# Nanobody design against a Bacteroidota DUF2480 family protein

Target, a DUF2480 family protein from Bacteroidota (possibly one domain of it): MEASKNETKGEIRNRVDESGLLQLDLDRISEIRCVELDFTKWLWKGLVVKERDFRKNLEELDVDIYKGLGVGLCCTDEAIVPDWAWMLIASKLSVAEFVVVGGIKSAELEALKRAIENLPIDDYLDRKVVVRGCANSGGAETLVQIQQKLQPVVSSLMFGESCSTVPVYKKAKRKE

Starting nanobody, numbered sequentially along the chain: EVQLVESGGGLVQAGGSLRLSCVASGIDLKDNFLAWYRQPPGNERDWVATIYTGNPRYADSVKGRFTVSRDNAKNTLYLQMNSLEPEDTATYYCWDNKQFIWGQGTLVTVSS

Co-folded model of the target and the binder:
Amino acid sequence: MEASKNETKGEIRNRVDESGLLQLDLDRISEIRCVELDFTKWLWKGLVVKERDFRKNLEELDVDIYKGLGVGLCCTDEAIVPDWAWMLIASKLSVAEFVVVGGIKSAELEALKRAIENLPIDDYLDRKVVVRGCANSGGAETLVQIQQKLQPVVSSLMFGESCSTVPVYKKAKRKE
Amino acid sequence: EVQLVESGGGLVQAGGSLRLSCVASGIDLKDNFLAWYRQPPGNERDWVATIYTGNPRYADSVKGRFTVSRDNAKNTLYLQMNSLEPEDTATYYCWDNKQFIWGQGTLVTVSS
Repeated sequence: MEASKNETKGEIRNRVDESGLLQLDLDRISEIRCVELDFTKWLWKGLVVKERDFRKNLEELDVDIYKGLGVGLCCTDEAIVPDWAWMLIASKLSVAEFVVVGGIKSAELEALKRAIENLPIDDYLDRKVVVRGCANSGGAETLVQIQQKLQPVVSSLMFGESCSTVPVYKKAKRKE
Repeated sequence: EVQLVESGGGLVQAGGSLRLSCVASGIDLKDNFLAWYRQPPGNERDWVATIYTGNPRYADSVKGRFTVSRDNAKNTLYLQMNSLEPEDTATYYCWDNKQFIWGQGTLVTVSS
């Protein structure tokens, strides 16, 4: 008979799990990597979209390298980008996991929003959950999103670090 | 002026190894989304590998044989090519997502 298999079963659970308290770290829940696509250089003098040149640059781009990535489209604030150009770039990037406007920060926000939408809520049924808010994650929008997602299924919801939490919700106890 | 310059190509026998370099000037490669491509004789340019924030990706035809890496101190992208096959014969190019520029390429010839 083989010796005991250290760490093959939940022997090594952090103190949080053993206390029934789960930590949800918004910096760690998204597996979608994001990249910025700044197309300012495709514009005449960095300012004006010329359709023929714009289409040529887009045709020469190997869009398949963006497969599986979240792409944040951006351009200098000084440019006047016609509405069709945004749609054309997005259409060509259909292989990407998603495309948003706003550069890398907007892409990272969208990735986090998707990760919250896809949380395996069964893992949180009747658990006490702490959402960590110490990182550069999504801001108020994603905090509201995760509260909306989790509050229906958890026994309590808190915000902050394990030793410095703010209660958000606690499920009422049933009377005997 | 922004430039990418590839080097390290040459003639090698099947089963051999080469390391390609792409040296950048005028642009900082740190944390940049970078790619290697190759163009076999008479064919279109094909994607080989990408690296972004230390997470490399590879075309199926080169997985396990090629390794992409970056040396930020030298502002250089590398492609380590092992177990080379005649089908790997091509001009190899590096490419940059910030400026959409290509190097001039370096020829790799793998003899059977």

All structures and changes in binding described here were predicted by computer, and none was measured experimentally.

## 1. Position 57

Changing the nanobody's arginine 57 to lysine in CDR2 was predicted to be damaging. Both side chains were positively charged and hydrogen-bonded to the backbone of target Lys67, so the contacts did not explain the setback. The starting design remained the parent.

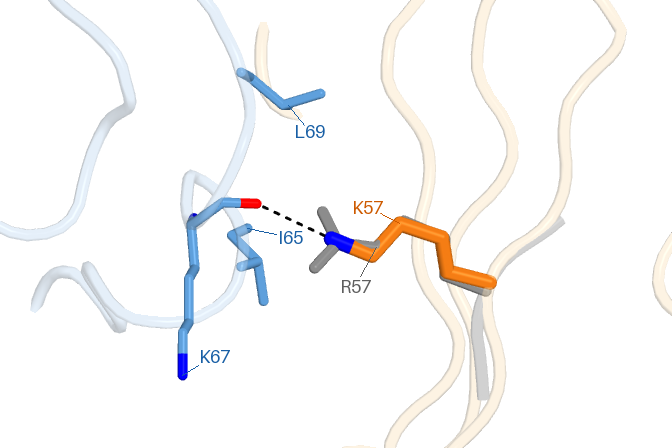
Arginine 57 to lysine near target Ile65, Lys67 and Leu69, with the old side chain gray, the new one orange and target residues blue. These views use one predicted model apiece and draw its polar contacts as dashes; the description keeps to bonds found in a majority of the models.

## 2. Position 55

Asparagine 55 to tyrosine, also in CDR2, was computed to be favorable. Both residues lay against Arg33 in a target loop, but an aromatic ring probably offered the arginine a broader surface. Although the nanobody's Asn97 lost its hydrogen bond to target Tyr66, this mutant became the parent.

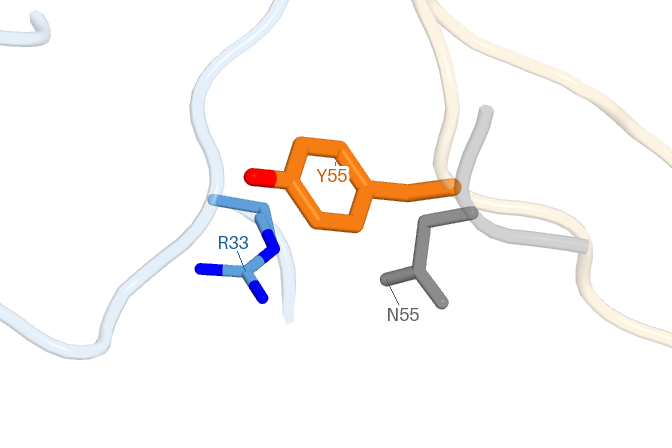
Asparagine 55 to tyrosine beside target Arg33.

## 3. Position 50

The CDR2 replacement of threonine 50 to serine was predicted to be severely damaging. Threonine had rested on Ile65 in a target helix, whereas serine made no lasting contact. In this parent, threonine's extra methyl group may have been needed to reach the isoleucine, and it was kept.

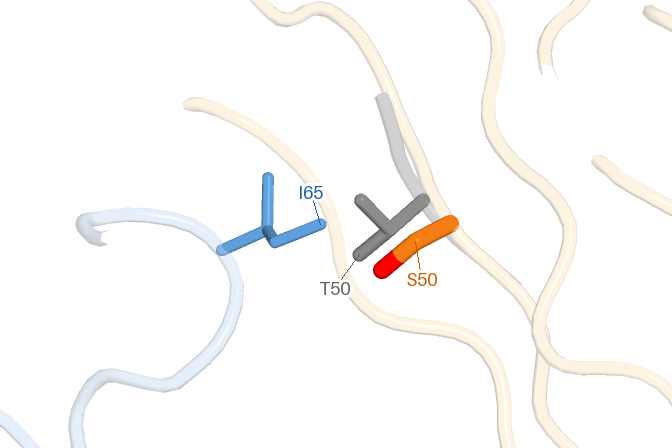
Threonine 50 to serine beside target Ile65.

## 4. Positions 52, 97 and 100

Tyrosine 52 to phenylalanine in CDR2, with asparagine 97 to tyrosine and phenylalanine 100 to leucine in CDR3, was computed to be highly unfavorable. In the parent, Tyr52 had covered target Cys34 and Val35, and Asn97 had hydrogen-bonded to the backbone of target Glu36. Phe100 had nestled among target Leu37, Asp38, Lys41, Trp42 and Leu61. The discarded mutant could not be placed reliably on the target, and no single replacement could be blamed.

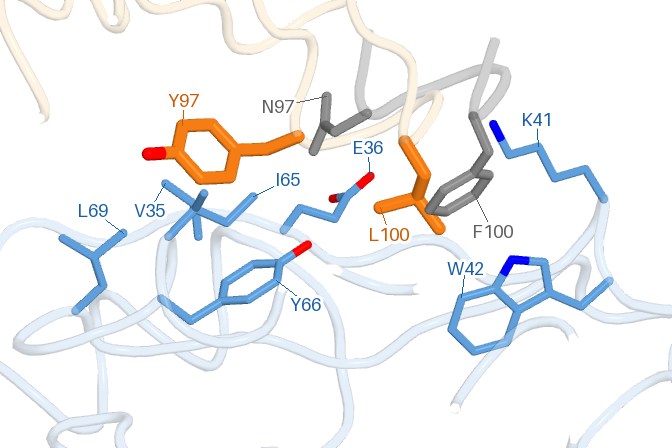
Phenylalanine 100 to leucine and asparagine 97 to tyrosine, with target residues including Glu36, Trp42 and Tyr66.

## 5. Positions 55 and 100

Pairing tyrosine 55 to arginine with phenylalanine 100 to alanine was predicted to be very damaging. No dependable binding geometry emerged, and the parent stood. Arg55 could have repelled target Arg33, while alanine could have left the hydrophobic patch around target Trp42 unfilled. Either or both may have mattered.

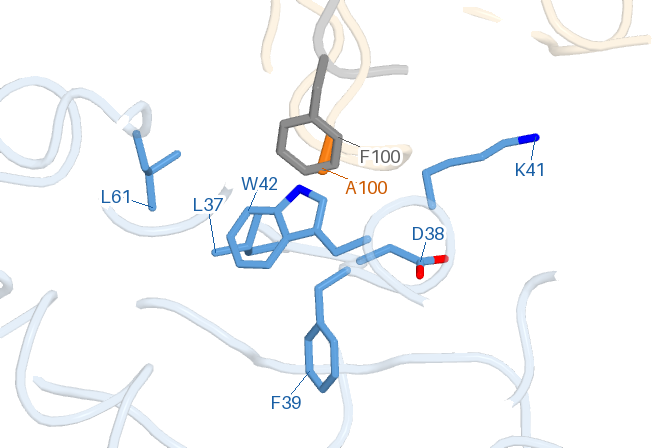
Phenylalanine 100 to alanine near target Leu37, Trp42 and Leu61.

## 6. Positions 98 and 100

In CDR3, lysine 98 to threonine together with phenylalanine 100 to leucine was computed to be strongly unfavorable. Lys98 had formed a salt bridge with target Glu36, while threonine found no stable partner. Leu100 still reached target Leu37 and Trp42 but lost Asp38, Lys41 and Leu61. The lost charge pair and the smaller hydrophobic side chain presumably outweighed the contacts that Asn97 gained with target Tyr66. Neither replacement was retained.

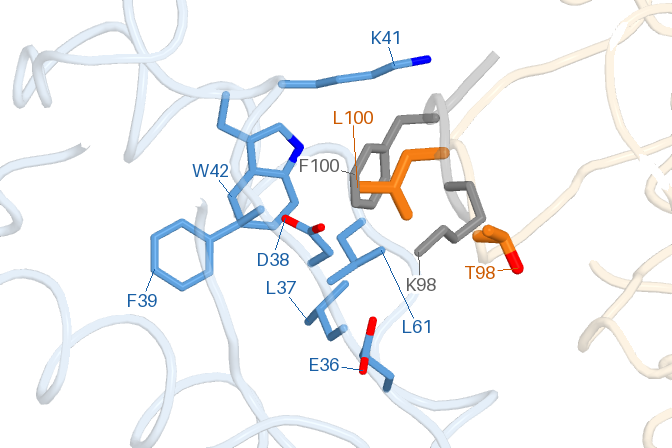
Phenylalanine 100 to leucine and lysine 98 to threonine near target Glu36, Leu37, Trp42 and Leu61.

## 7. Position 57

Arginine 57 to tryptophan was predicted to be damaging, so the parent was unchanged. Arginine's hydrogen bonds to the backbone of target Ile65 and Lys67 gave way to packing against target Arg33 and Leu69. Elsewhere, Asn97 bonded to target Tyr66 and Gln99 leaned on target Lys41, without making up the difference. With lysine also faring worse, the position seemed to suit arginine's long reach and forked hydrogen-bonding tip.

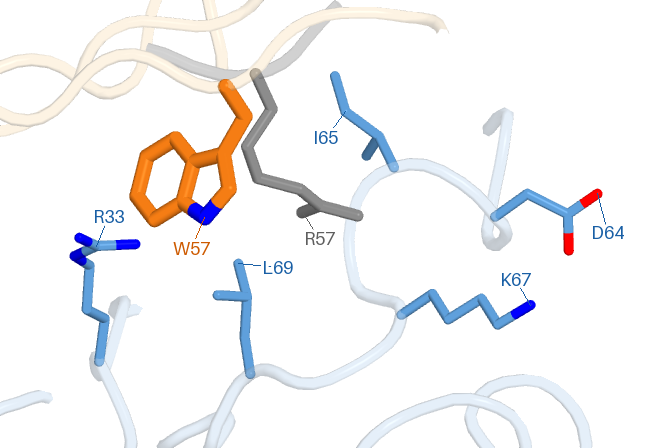
Arginine 57 to tryptophan near target Arg33, Ile65, Lys67 and Leu69.

## 8. Positions 33 and 52

Phenylalanine 33 to leucine in CDR1, combined with tyrosine 52 to leucine in CDR2, was predicted to be advantageous. Leu33 kept the contacts with target Val35, Ile65 and Tyr66 but gave up Leu69. Leu52 took over that target leucine, leaving Cys34 and Val35, where the tyrosine had lain. Asn97 gained packing and a hydrogen bond with target Tyr66, while framework Trp47 lost touch with target Ile65.

The smaller side chains may have fitted this hydrophobic surface better together, though their separate effects were unknown. Both passed into the new parent.

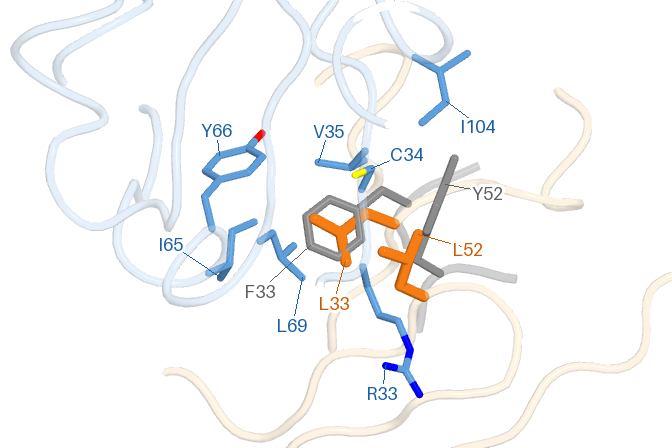
Phenylalanine 33 to leucine and tyrosine 52 to leucine near target Val35, Ile65, Tyr66 and Leu69.

## 9. Position 52

Leucine 52 to proline was computed to be highly unfavorable. Leucine had packed against target Leu69, but the mutant had no trustworthy placement. Proline, which is short and restricts the backbone, may have lost that contact or distorted CDR2. Leucine stayed.

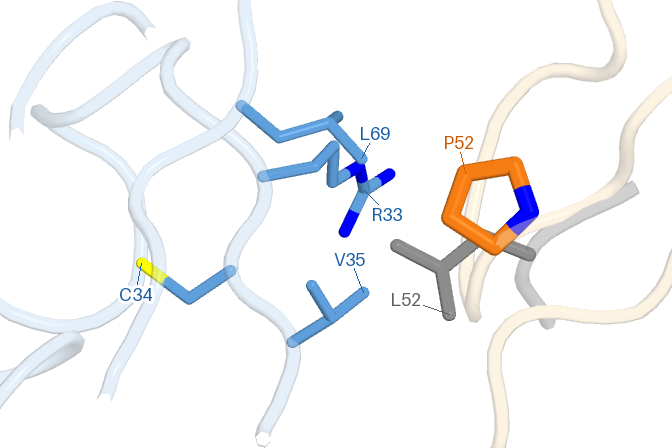
Leucine 52 to proline near target Val35 and Leu69.

## 10. Position 33

A severely damaging effect was predicted for leucine 33 to serine, and the mutant was dropped. Leucine had sat against target Val35, Ile65 and Tyr66, whereas with serine the complex could not be modelled with confidence. A small polar residue was probably unable to cover a patch that both phenylalanine and leucine had filled.

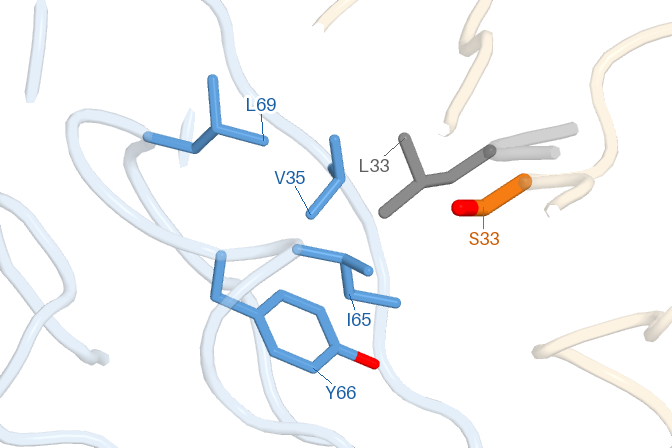
Leucine 33 to serine near target Val35, Ile65, Tyr66 and Leu69.

## 11. Positions 50, 53 and 97

Threonine 50 to serine and threonine 53 to lysine in CDR2, with asparagine 97 to histidine in CDR3, were together computed to be favorable. This time Ser50 maintained contact with target Ile65, suggesting that its effect depended on the surrounding residues. Lys53 grazed target Glu108, a possible charge attraction where threonine had made no persistent contact.

His97 gave up the hydrogen bond to the backbone of target Glu36, kept the bond and packing with Tyr66, and added packing on Leu37. Leu33 no longer touched target Tyr66. The gain could not be assigned to one replacement, and all three entered the parent.

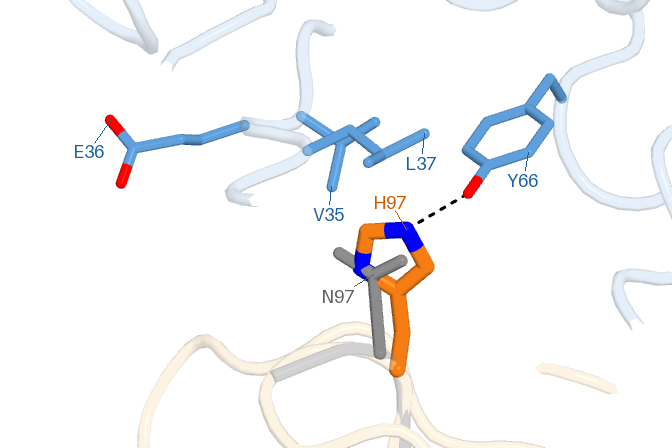
Asparagine 97 to histidine near target Val35, Glu36, Leu37 and Tyr66.

## 12. Positions 55 and 97

Tyrosine 55 to tryptophan with histidine 97 to asparagine was predicted to be tolerated, with no clear change. Tryptophan lay on target Arg33 as tyrosine had. Asn97 traded packing on target Leu37 for the Glu36 backbone bond and still engaged Tyr66, which Leu33 also touched again. The alternatives appeared comparable, unless their effects cancelled, and the parent was kept.

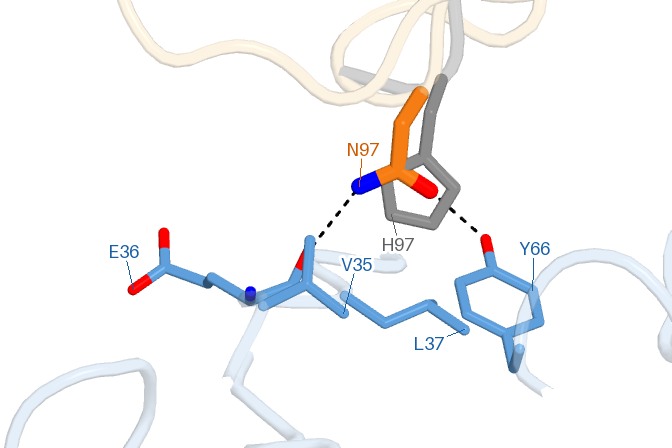
Histidine 97 to asparagine near target Val35, Glu36, Leu37 and Tyr66.

## 13. Positions 50 and 99

Serine 50 to threonine plus glutamine 99 to glutamate in CDR3 was computed to be about neutral. Thr50 only brushed target Ile65, against which serine had packed. Glu99 preserved the backbone hydrogen bond to target Lys41 and turned the side-chain bond into a salt bridge. Neither replacement was carried forward.

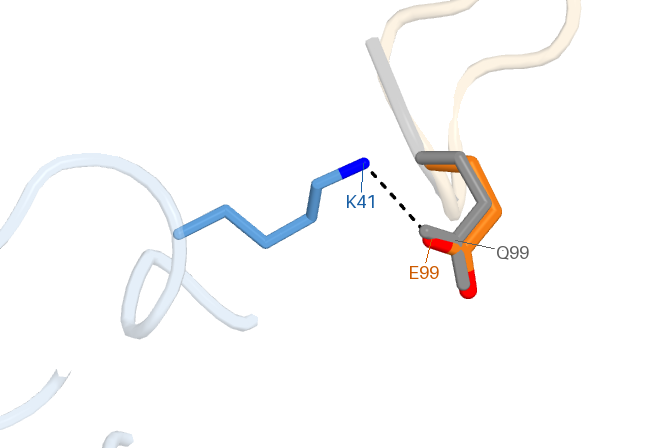
Glutamine 99 to glutamate beside target Lys41.

## 14. Positions 52 and 55

The mutant carrying leucine 52 to proline and tyrosine 55 to histidine was predicted to be very damaging and was set aside. The parent's packing on target Leu69 and Arg33 gave way to an unreliable model. Proline alone had already caused a large loss, so little could be learned about histidine.

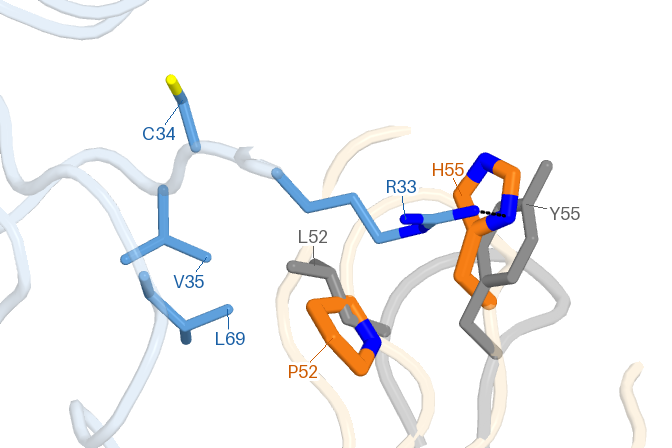
Leucine 52 to proline and tyrosine 55 to histidine near target Arg33 and Leu69.

## 15. Position 99

On its own, glutamine 99 to glutamate was predicted to be tolerated but brought no gain. A salt bridge to target Lys41 replaced glutamine's side-chain and backbone hydrogen bonds, and His97 picked up target Val35. The charge pair may have done little more than repay the cost of shedding water. The parent kept Gln99, and this result implied that restoring Thr50 in mutant 13 had also mattered little.

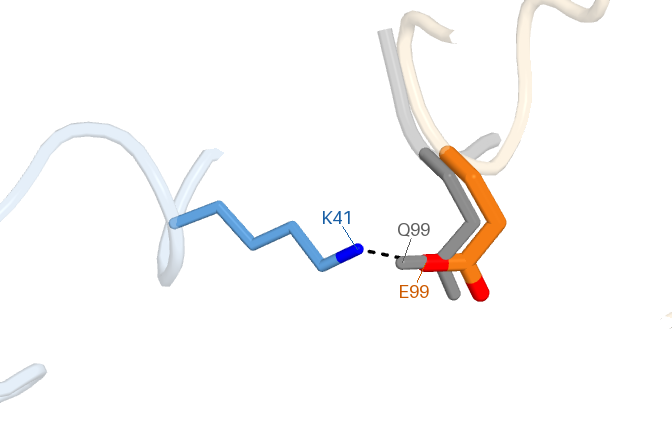
Glutamine 99 to glutamate next to target Lys41.

## 16. Positions 33 and 50

Leucine 33 to tyrosine with serine 50 to arginine was computed to be strongly unfavorable. Tyr33 retained target Val35 and Ile65, added Leu69 and hydrogen-bonded to the Ile65 backbone, while Lys53 formed a salt bridge with target Glu108. However, Arg50 lost serine's packing on target Ile65 and only skimmed Leu69, and Arg57 lost its bond to the Ile65 backbone. The larger side chains may have crowded this region despite the new contacts. Neither was adopted.

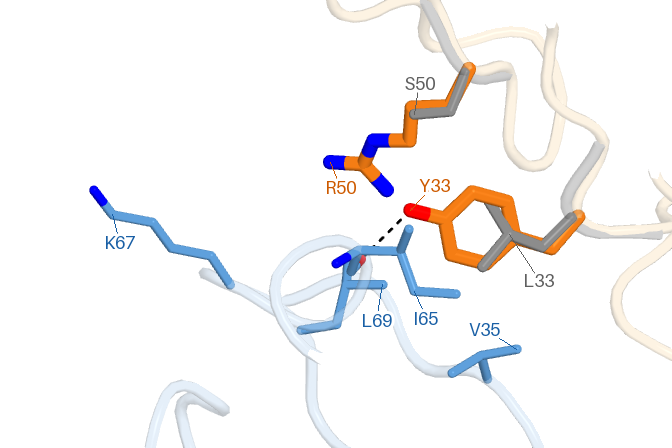
Leucine 33 to tyrosine and serine 50 to arginine near target Val35, Ile65, Lys67 and Leu69.

## The resulting design

Mutant 11 was the best overall, with a confidently modelled interface and predicted binding far better than that of the starting design. It carried Leu33, Ser50, Leu52, Lys53, Tyr55 and His97.

Its sequence: EVQLVESGGGLVQAGGSLRLSCVASGIDLKDNLLAWYRQPPGNERDWVASILKGYPRYADSVKGRFTVSRDNAKNTLYLQMNSLEPEDTATYYCWDHKQFIWGQGTLVTVSS

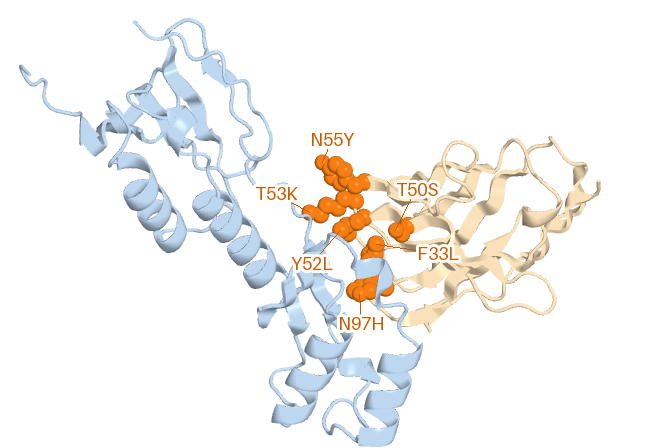
The final complex, with the target pale blue, the nanobody pale orange and side chains that differ from the start as orange spheres.

## What the predictions favored

The predictions favored hydrophobic cover of target Val35, Ile65 and Leu69, supplied by leucines at nanobody positions 33 and 52 and a small residue at 50. Serine suited position 50 only in the later parent, while threonine served in both settings. Phe100 covered target Trp42 and Leu61. Trp95, against target Leu61 and Ile65, and framework Tyr37, bonded to target Asp62, also carried the interface but were never varied.

Around this core, the models preferred a large aromatic residue at 55 against target Arg33, and arginine at 57 to bond with the target backbone near Ile65. Histidine or asparagine at 97 could engage target Tyr66, and glutamine or glutamate at 99 could meet target Lys41. Lys53 near target Glu108 was part of a favorable combination but was never tested alone.

The clearest replacements to avoid were serine at 33, proline at 52, and lysine or tryptophan at 57. The predictions also argued against shrinking Phe100, removing Lys98, or pairing Tyr33 with Arg50, although that evidence came only from mutants with several replacements.